# Fitting a minibinder to a bacterial CMP deaminase

The target was a bacterial CMP deaminase: MSKWHQRYIDLAHTVASWSKDPSTKVGAVIVSPNREVLSTGYNGFPRGMIDRPDWYADREFKHKHVVHAEANAILNAARYGVRLQGCTLYVTHPPCPSCARTIAQAGIEFVVYDIPTDEGFKERWPLQTMKEAFTLYNLQTSELTPLSL

The starting design was a 72-residue minibinder: DDDDDDDSAERQLNMRLAIEAVDLFRDKLREAGVSEGEARRRMREFWQRIAAALPSDNPAAELLAIISEVLS

Predicted complex (target, then binder):
Amino acid sequence: MSKWHQRYIDLAHTVASWSKDPSTKVGAVIVSPNREVLSTGYNGFPRGMIDRPDWYADREFKHKHVVHAEANAILNAARYGVRLQGCTLYVTHPPCPSCARTIAQAGIEFVVYDIPTDEGFKERWPLQTMKEAFTLYNLQTSELTPLSL
Amino acid sequence: DDDDDDDSAERQLNMRLAIEAVDLFRDKLREAGVSEGEARRRMREFWQRIAAALPSDNPAAELLAIISEVLS
């Protein structure tokens, strides 16, 4: 595994720390083929929406209105006219099928994702179904393998 | 008047410093031989520390100070 994959996943975790979501903090970093960071994003309510803690605590409300980190990173690039063709997206969580479709449509070629460490992740994320979607959408994906310390 | 090239270079430098700081901290945890669970806890705390430095008034100075601390 490339040492650079760990480095950019660590940066995605750093970006995730900006999220106002108290339970699920997701970060994403988009990197050019020449290793420049082109965009970042973290999960949160849309721009202009108040970040009320009680709205983040209400799971149904949050899931309806939150924008995923992957989408925010792509849309930040779009706001500044930055092309994403051939880039790599690094994200702290496996992208859901909806985000995977958005990633593919943005022209991003490679996705590297980490696996959350909390005990409930496997029950909440159908990872095998997500991997099947990645294959259907022709995304080249890599799961970050934890490095021994 | 486009001085965005200087701002872009500064942003890339700060990203490189953040990457270096985290990489060095991970190496120090590996050298110390802490458990996997303790390493993950300390990495989360360190990510938060780096995340606080990036939007500061002088990110490069803060990140270099953090790097010096990790190496000491």
């Amino acid at each position: 595994m490339s040492k650079w994959h760990q480095r950019y996943i660590d940066l995605a975790h750093t970006v995730a720390s900006w999220s106002k979501d108290p339970s699920t903090k997701v970060g994403a970093v988009i990197v050019s083929p020449n290793r420049e960071v082109l965009s970042t994003g973290y999960n949160g309510f849309p721009r202009g929406m108040i970040d009320r803690p009680d709205w983040y605590a209400d799971r149904e409300f949050k899931h309806k209105h939150v924008v995923h980190a992957e989408a925010n990173a792509i849309l930040n690039a779009a706001r500044y006219g930055v092309r994403l063709q051939g880039c790599t997206l690094y994200v702290t969580h496996p992208p859901c099928p909806s985000c995977a479709r958005t990633i593919a449509q943005a022209g991003i070629e490679f996705v590297v994702y980490d696996i959350p460490t909390d005990e409930g992740f496997k029950e909440r994320w159908p990872l095998q179904t997500m991997k099947e979607a990645f294959t259907l959408y022709n995304l080249q994906t890599s799961e970050l393998t934890p490095l021994s310390l | 008047d486009d001085d965005d090239d200087d701002d872009s270079a500064e942003r890339q430098l700060n990203m490189r410093l953040a990457i270096e700081a985290v990489d060095l901290f991970r190496d120090k945890l590996r050298e110390a031989g802490v458990s996997e669970g303790e390493a993950r806890r300390r990495m989360r705390e360190f990510w938060q520390r780096i995340a606080a430095a990036l939007p500061s008034d002088n990110p490069a100075a803060e990140l270099l100070a953090i790097i010096s601390e990790v190496l000491s």

The site centred on a target helix running through Gln6 to Trp18, where charged Arg7 and Asp10 sat beside hydrophobic Leu11. The binder's helix 1 covered those three residues and reached target Val37, while its helix 2 lay against target His13, Thr14 and Trp18. Both helices also met Leu149 at the target's tail.

All structures and effects here were computed, and none was confirmed by experiment. Each mutant was made from, and compared with, the current lead, meaning the best design up to that point.

## Helix 1 along the target helix

The first mutant combined p.Ala18Leu and p.Asp23Ser, and its predicted binding was much weaker. Binder Ala18 had grazed target Leu11, and binder Asp23 had formed a salt bridge with target Arg7. The mutant could not be placed reliably on the target, and the effects of the two mutations could not be separated.

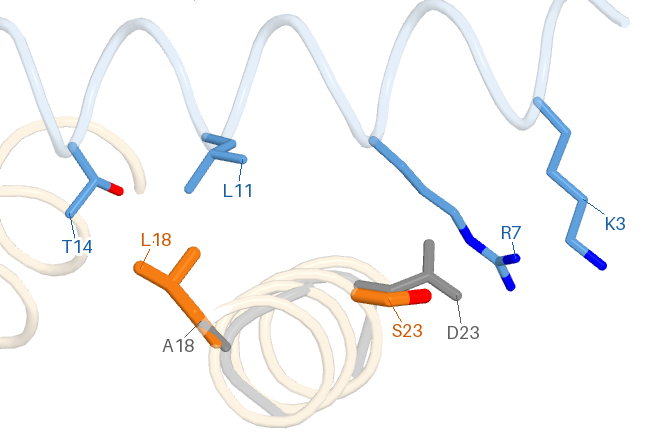
Mutations p.Ala18Leu and p.Asp23Ser, with old side chains in gray, new ones in orange, and target Lys3, Arg7, Leu11 and Thr14 in blue. In every panel, a dashed line is a polar contact in that particular model; a bond that most other predictions lack is treated as absent in the text.

Pairing p.Asp23Ser with p.Arg30Lys was predicted to be severely damaging. Binder Arg30 had hydrogen-bonded to the backbone of target Ser148 and rested against Leu149; lysine keeps the charge but has fewer hydrogen-bonding options. No dependable complex emerged. Suspicion fell on the serine shared by both mutants, although it was never tested alone.

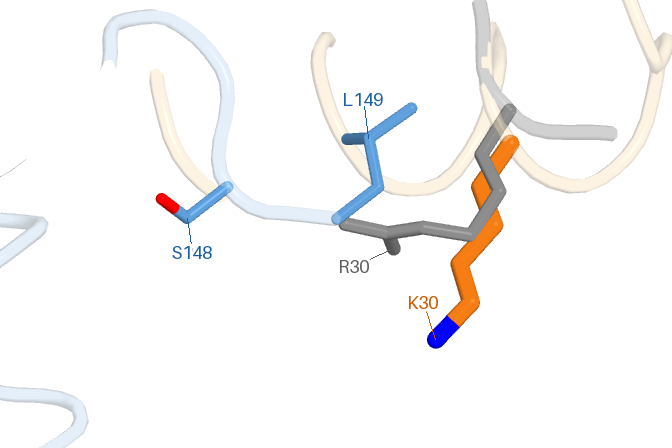
Mutation p.Arg30Lys beside target Ser148 and Leu149.

With p.Val22Leu and p.Gln48Glu, predicted affinity was higher, and this mutant became the current lead. On helix 1, Leu22 kept valine's contact with target Asp10 and also reached Leu11, while position 48 on helix 2 only brushed target Ser17 before and after. Elsewhere, binder Asp27 gained a salt bridge to target Lys3, and binder Trp47 a hydrogen bond to target Asp10. Better hydrophobic packing by the longer leucine is a plausible cause, but neither mutation was isolated.

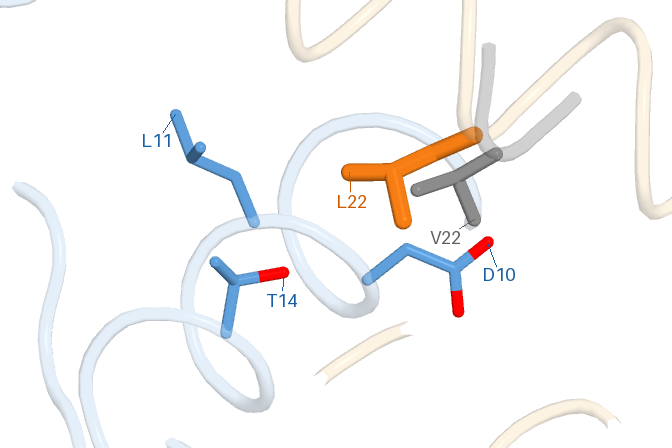
Mutation p.Val22Leu with target Asp10, Leu11 and Thr14.

## The target's tail and the Leu11 patch

The predicted effect of p.Leu29Phe with p.Glu36Tyr was strongly negative. Binder Leu29 had made no lasting contact with the target, and binder Glu36 had only skimmed target Leu147. Such sparse contacts did not explain why two added aromatic rings left the binder without a convincing placement.

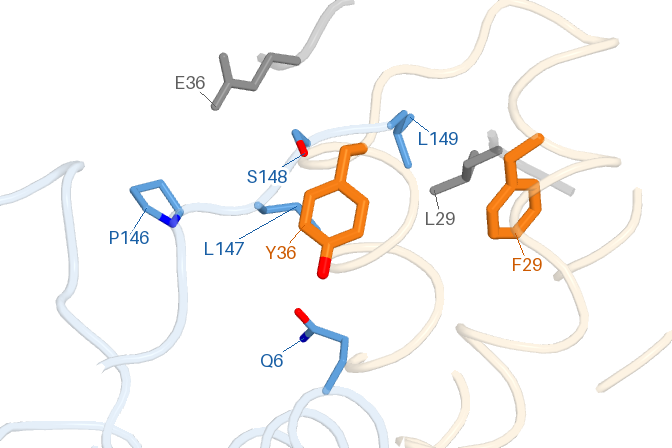
Mutations p.Glu36Tyr and p.Leu29Phe, overlaid on the earlier design's pose, near target Gln6 and Pro146 to Leu149.

A mutant carrying p.Met15Trp and p.Arg26Gln greatly underperformed in silico. Binder Met15 had nestled against target Leu11 and Val37, while binder Arg26 had touched target Gln6 and Leu147 and formed a salt bridge with Asp10. One mutation added bulk and the other removed a charge, so either could have caused the loss of a well-defined complex.

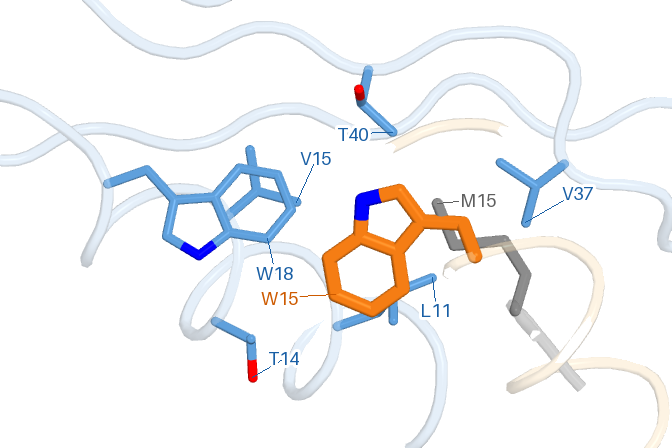
Mutation p.Met15Trp among target Leu11, Thr14, Trp18, Val37 and Thr40.

Introducing p.Arg30Gly and p.Ala39Gly made predicted binding far weaker. Binder Arg30 had leaned on target Leu149, and binder Ala39 had lightly touched target Leu147 and Leu149. Glycine both removes side-chain packing and tends to loosen helices, which may be why the binder's position became uncertain.

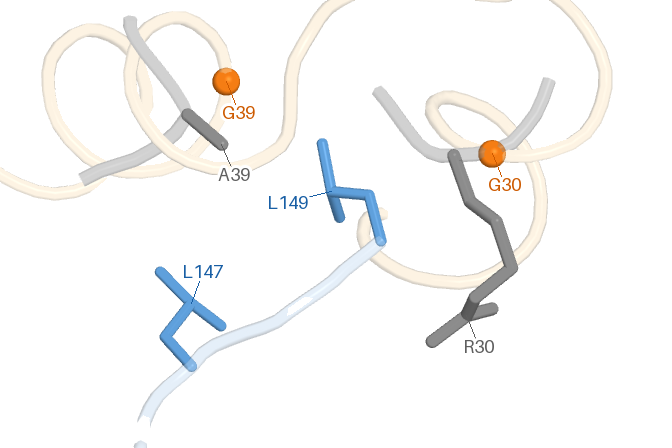
Mutations p.Arg30Gly and p.Ala39Gly, superimposed on the earlier pose, beside target Leu147 and Leu149.

On its own, p.Met15Trp was predicted to be highly damaging. Flexible methionine had fitted against target Leu11 and Val37, whereas tryptophan gave no trustworthy arrangement. Its rigid double ring was probably too large or the wrong shape for this patch. This mutation could therefore have accounted for the earlier double mutant's result, though that did not clear p.Arg26Gln.

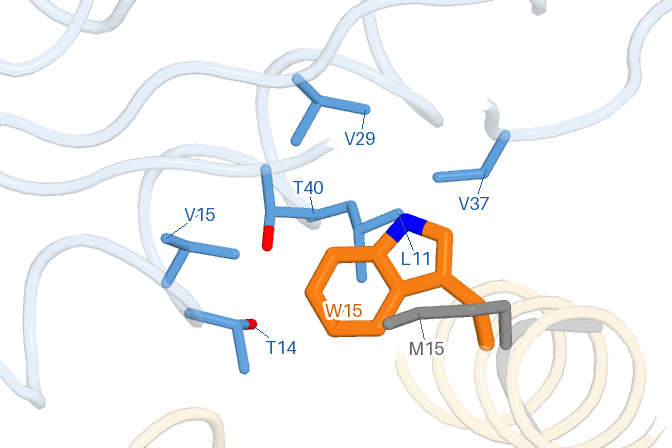
Mutation p.Met15Trp, laid onto the earlier pose, with target Leu11, Val15, Val29, Val37 and Thr40.

## Helix 2 from target Trp18 to Asp10

For p.Ala51Phe, predicted affinity was much lower. Binder Ala51 had sat against target Thr14 and Trp18, close enough for its backbone to hydrogen-bond to Trp18. A phenyl ring likely had no room where the helices came so close, and the mutant found no clear docking position.

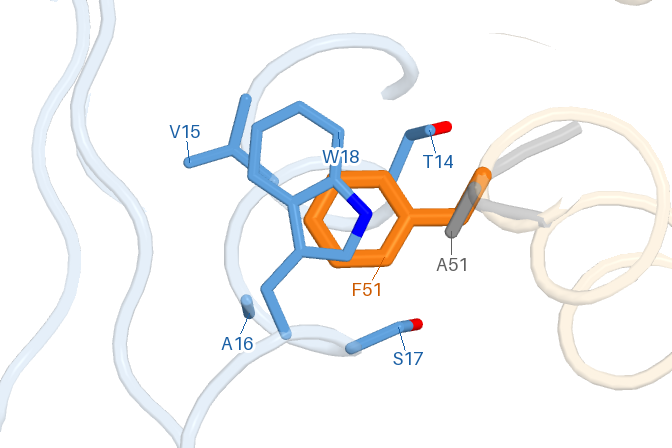
Mutation p.Ala51Phe, overlaid on the earlier pose, against target Thr14 to Trp18.

The p.Trp47Tyr mutant outperformed the current lead in silico and replaced it. Like tryptophan, binder Tyr47 hydrogen-bonded to target Asp10 and lay against Asp10 and His13, but it also contacted Thr14. The smaller ring seems to have settled better along the target helix while still offering a donor to the carboxylate.

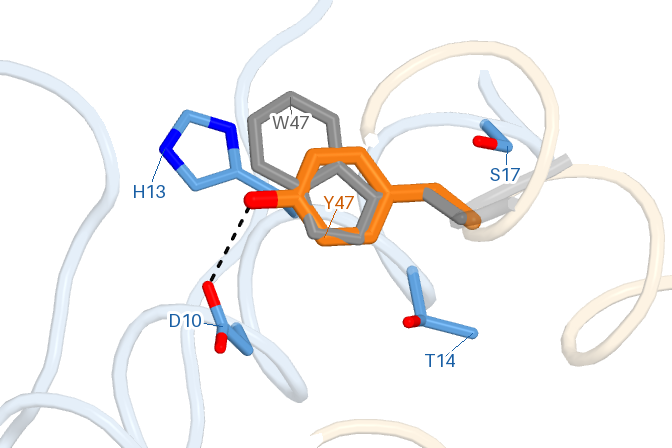
Mutation p.Trp47Tyr with target Asp10, His13, Thr14 and Ser17.

Combining p.Arg40Ile with p.Tyr47Phe had a large negative predicted effect. Binder Arg40 had contacted target Thr117, and phenylalanine lacks the hydroxyl through which binder Tyr47 had bonded to target Asp10. Losing that bond is a reasonable explanation for the unresolved complex, but the change at position 40 could also have contributed.

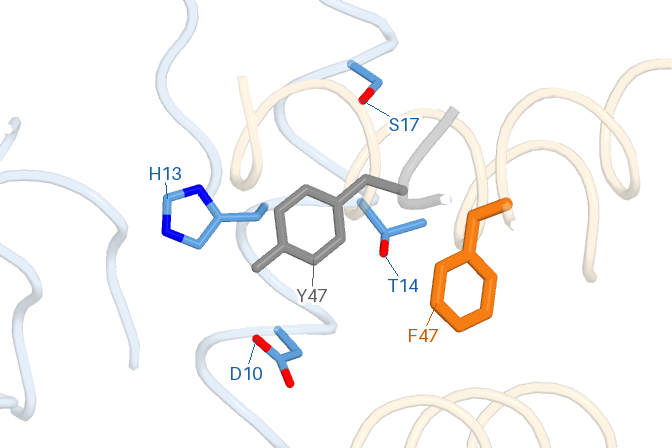
Mutation p.Tyr47Phe, superimposed on the earlier pose, near target Asp10, His13, Thr14 and Ser17.

## The target's charged pair and the Trp18 edge

The single mutation p.Arg26His lowered predicted affinity. Binder His26 still touched target Gln6 and added a contact with Leu147, but the salt bridge to Asp10 gave way to a hydrogen bond. Histidine is shorter than arginine and mostly neutral, so this carboxylate appeared to prefer a long, positively charged partner.

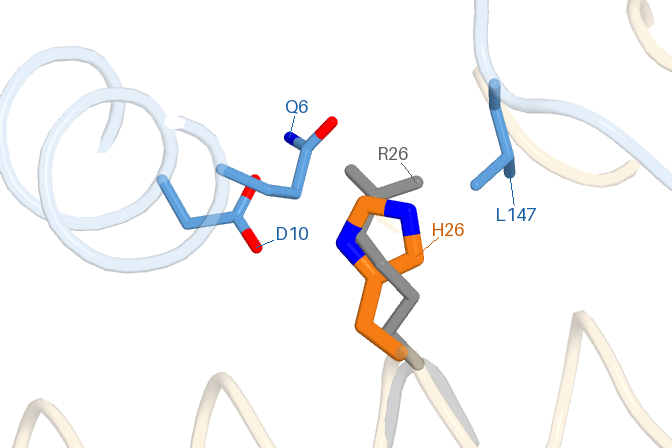
Mutation p.Arg26His with target Gln6, Asp10 and Leu147.

Together, p.Asp23Ala and p.Pro55Arg were predicted to be advantageous, and both were carried into the current lead. Binder Ala23 stayed against target Arg7 without the salt bridge, so that charge pair was dispensable here. On helix 2, Pro55 had scarcely reached target Trp18, whereas Arg55 lay against it and hydrogen-bonded to target Tyr42. Alanine favors helices and arginine pairs well with aromatic rings, so either mutation or both may have helped.

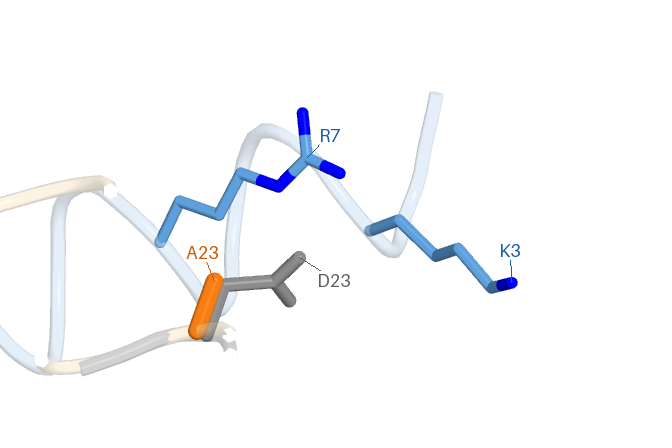
Mutation p.Asp23Ala beside target Lys3 and Arg7.

The pair p.Arg11Met and p.Ala51Gly was predicted to be tolerated, with no clear gain, so the current lead stayed. Binder Met11 grazed target Val37, where arginine had made no stable contact, and binder Gln12 picked up a contact with target Glu36. Binder Gly51 lost alanine's packing against target Thr14 and Trp18 but kept the backbone hydrogen bond. Set beside the phenylalanine result, this suggested that smallness mattered most at position 51.

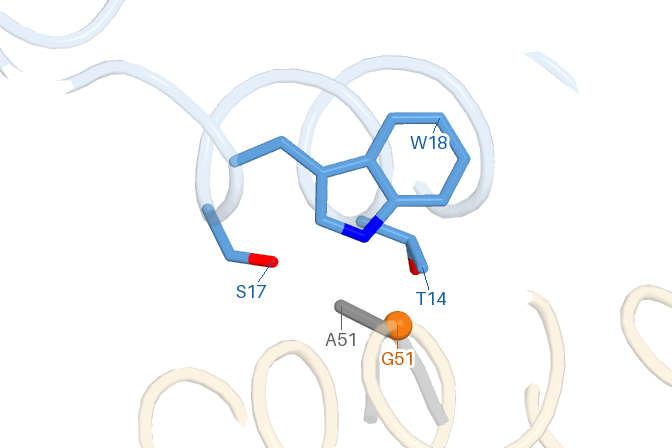
Mutation p.Ala51Gly with target Thr14, Ser17 and Trp18.

## Around target Asp10 and Leu11

Predicted binding was far weaker with p.Leu22Glu and p.Ala23Gly. Binder Leu22 had covered target Asp10 and Leu11, and binder Ala23 had touched target Arg7. No credible complex remained. Glutamate would put a negative charge beside target Asp10, and glycine may have destabilized helix 1, but their shares of the loss were unknown.

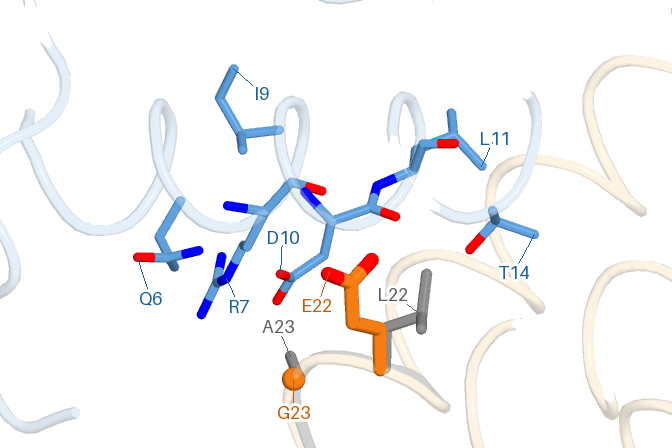
Mutations p.Leu22Glu and p.Ala23Gly, laid onto the earlier pose, facing target Gln6, Arg7, Asp10 and Leu11.

The predicted effect of p.Arg26Leu was sharply negative. Binder Arg26 had bridged to target Asp10 while resting against Gln6 and Leu149, and with leucine the binder could not be positioned with any certainty. The series fitted a need for a polar partner at Asp10: arginine's salt bridge fared best, histidine's hydrogen bond worse, and nonpolar leucine far worse.

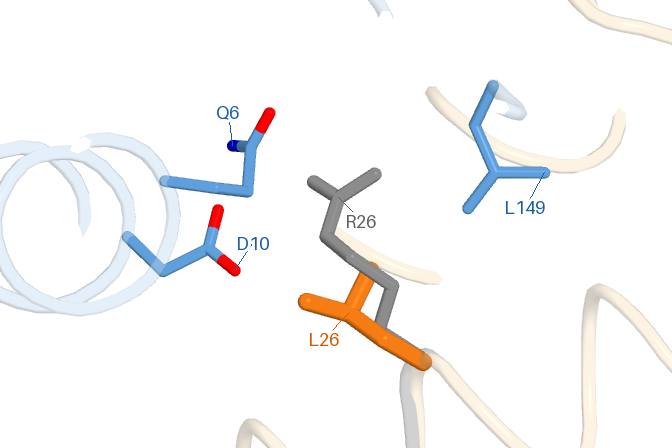
Mutation p.Arg26Leu, overlaid on the earlier pose, with target Gln6, Asp10 and Leu149.

With p.Met15Phe, predicted affinity was essentially unchanged, and the mutation was not kept. Binder Phe15 preserved the contacts with target Leu11 and Val37 and added Thr40. The patch apparently had room for a single ring, unlike tryptophan's fused pair, though the extra contact brought no evident benefit.

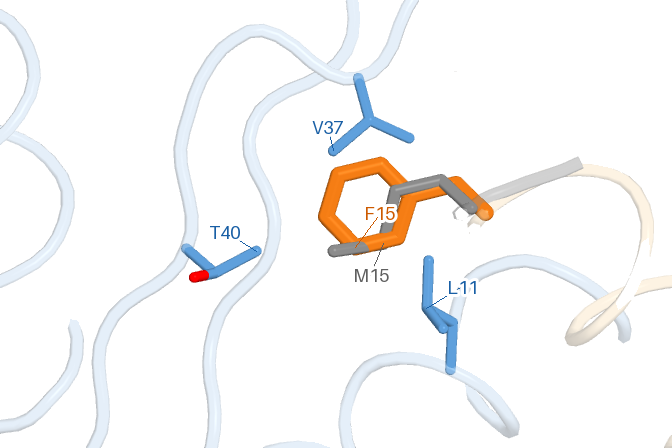
Mutation p.Met15Phe against target Leu11, Val37 and Thr40.

The mutant with p.Ile19Thr and p.Leu22Met underperformed in silico. Binder Thr19 still met target Arg7 and Leu11 but lost Tyr8, while binder Met22 retained leucine's partners. Elsewhere, binder Tyr47 lost its contact with target Thr14, and binder Arg55 its bond to target Tyr42. Gains, including a salt bridge from binder Glu20 to target Arg7, did not compensate. The smaller, more polar threonine may have covered the hydrophobic surface less well, although methionine's role remained open.

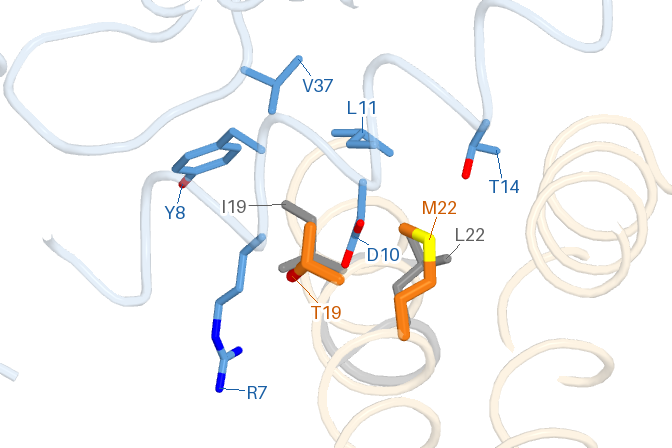
Mutations p.Ile19Thr and p.Leu22Met near target Arg7, Tyr8, Asp10 and Leu11.

Making p.Arg26Ser and p.Tyr47Ala together was predicted to be very damaging. Binder Ser26 made no persistent contact, and binder Ala47 reached only target Thr14, so both the salt bridge and the hydrogen bond to target Asp10 disappeared. Binder Arg44 formed a new hydrogen bond to target His13 and a salt bridge to Asp114, but these seemingly could not replace the lost bonds and packing.

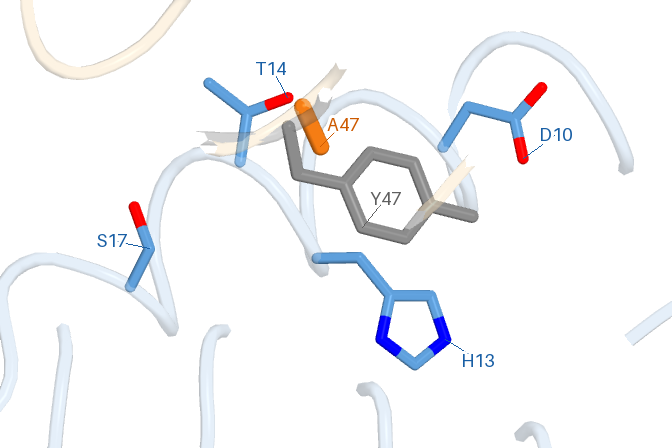
Mutation p.Tyr47Ala with target Asp10, His13, Thr14 and Ser17.

## The rim of the interface

The combination of p.Arg11Lys and p.Ala39Gly had a roughly neutral predicted effect, leaving the current lead in place. Neither side chain at binder position 11 engaged the target consistently, and binder Gly39 only brushed target Leu149, where alanine had sat more snugly. This hinted that p.Arg30Gly, or having both glycines at once, had caused the earlier double-glycine loss, although the lead had changed since then.

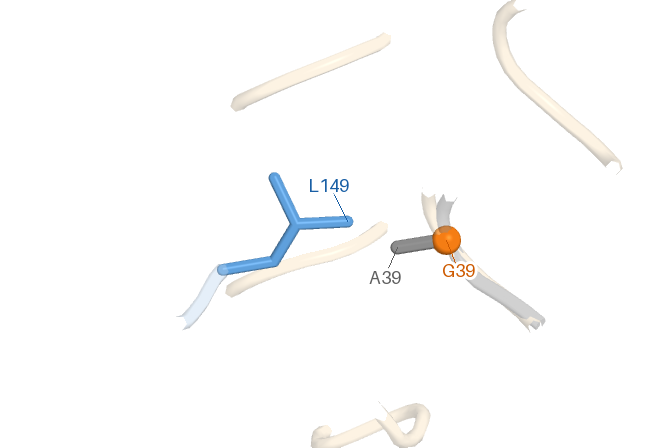
Mutation p.Ala39Gly beside target Leu149.

## The whole interface

The best design overall carried p.Val22Leu, p.Asp23Ala, p.Trp47Tyr, p.Gln48Glu and p.Pro55Arg. Its predicted binding was much stronger than that of the starting design, and its interface was modelled with confidence.

Its sequence was: DDDDDDDSAERQLNMRLAIEALALFRDKLREAGVSEGEARRRMREFYERIAAALRSDNPAAELLAIISEVLS

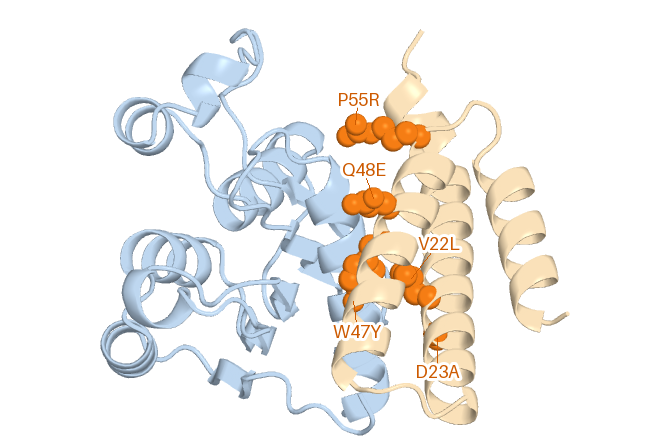
The final complex, with the target in pale blue, the binder in pale orange, and side chains that differ from the start as orange spheres.

The predictions favor a binder that engages target Asp10 from both helices, with arginine at position 26 for a salt bridge and an aromatic hydrogen-bond donor at 47, preferably tyrosine. Around target Leu11, they favor a hydrophobic stripe on the binder: methionine or phenylalanine at 15, isoleucine at 19 and leucine at 22. Near target Thr14 and Trp18, they favor alanine or glycine at binder position 51, flanked by Ile50 and Leu54, which were never varied. Binder Ala23 and Arg55 also belong to the preferred pattern, although the evidence for them, as for positions 19 and 22, came only from paired mutations.

The clearest things to avoid in the binder, according to the predictions, are tryptophan at 15, a bulky ring at 51 and loss of the charge at 26. Paired mutations also argue, less directly, against an acid at 22, serine or glycine at 23, replacing Arg30, and removing the hydrogen-bond donor at 47.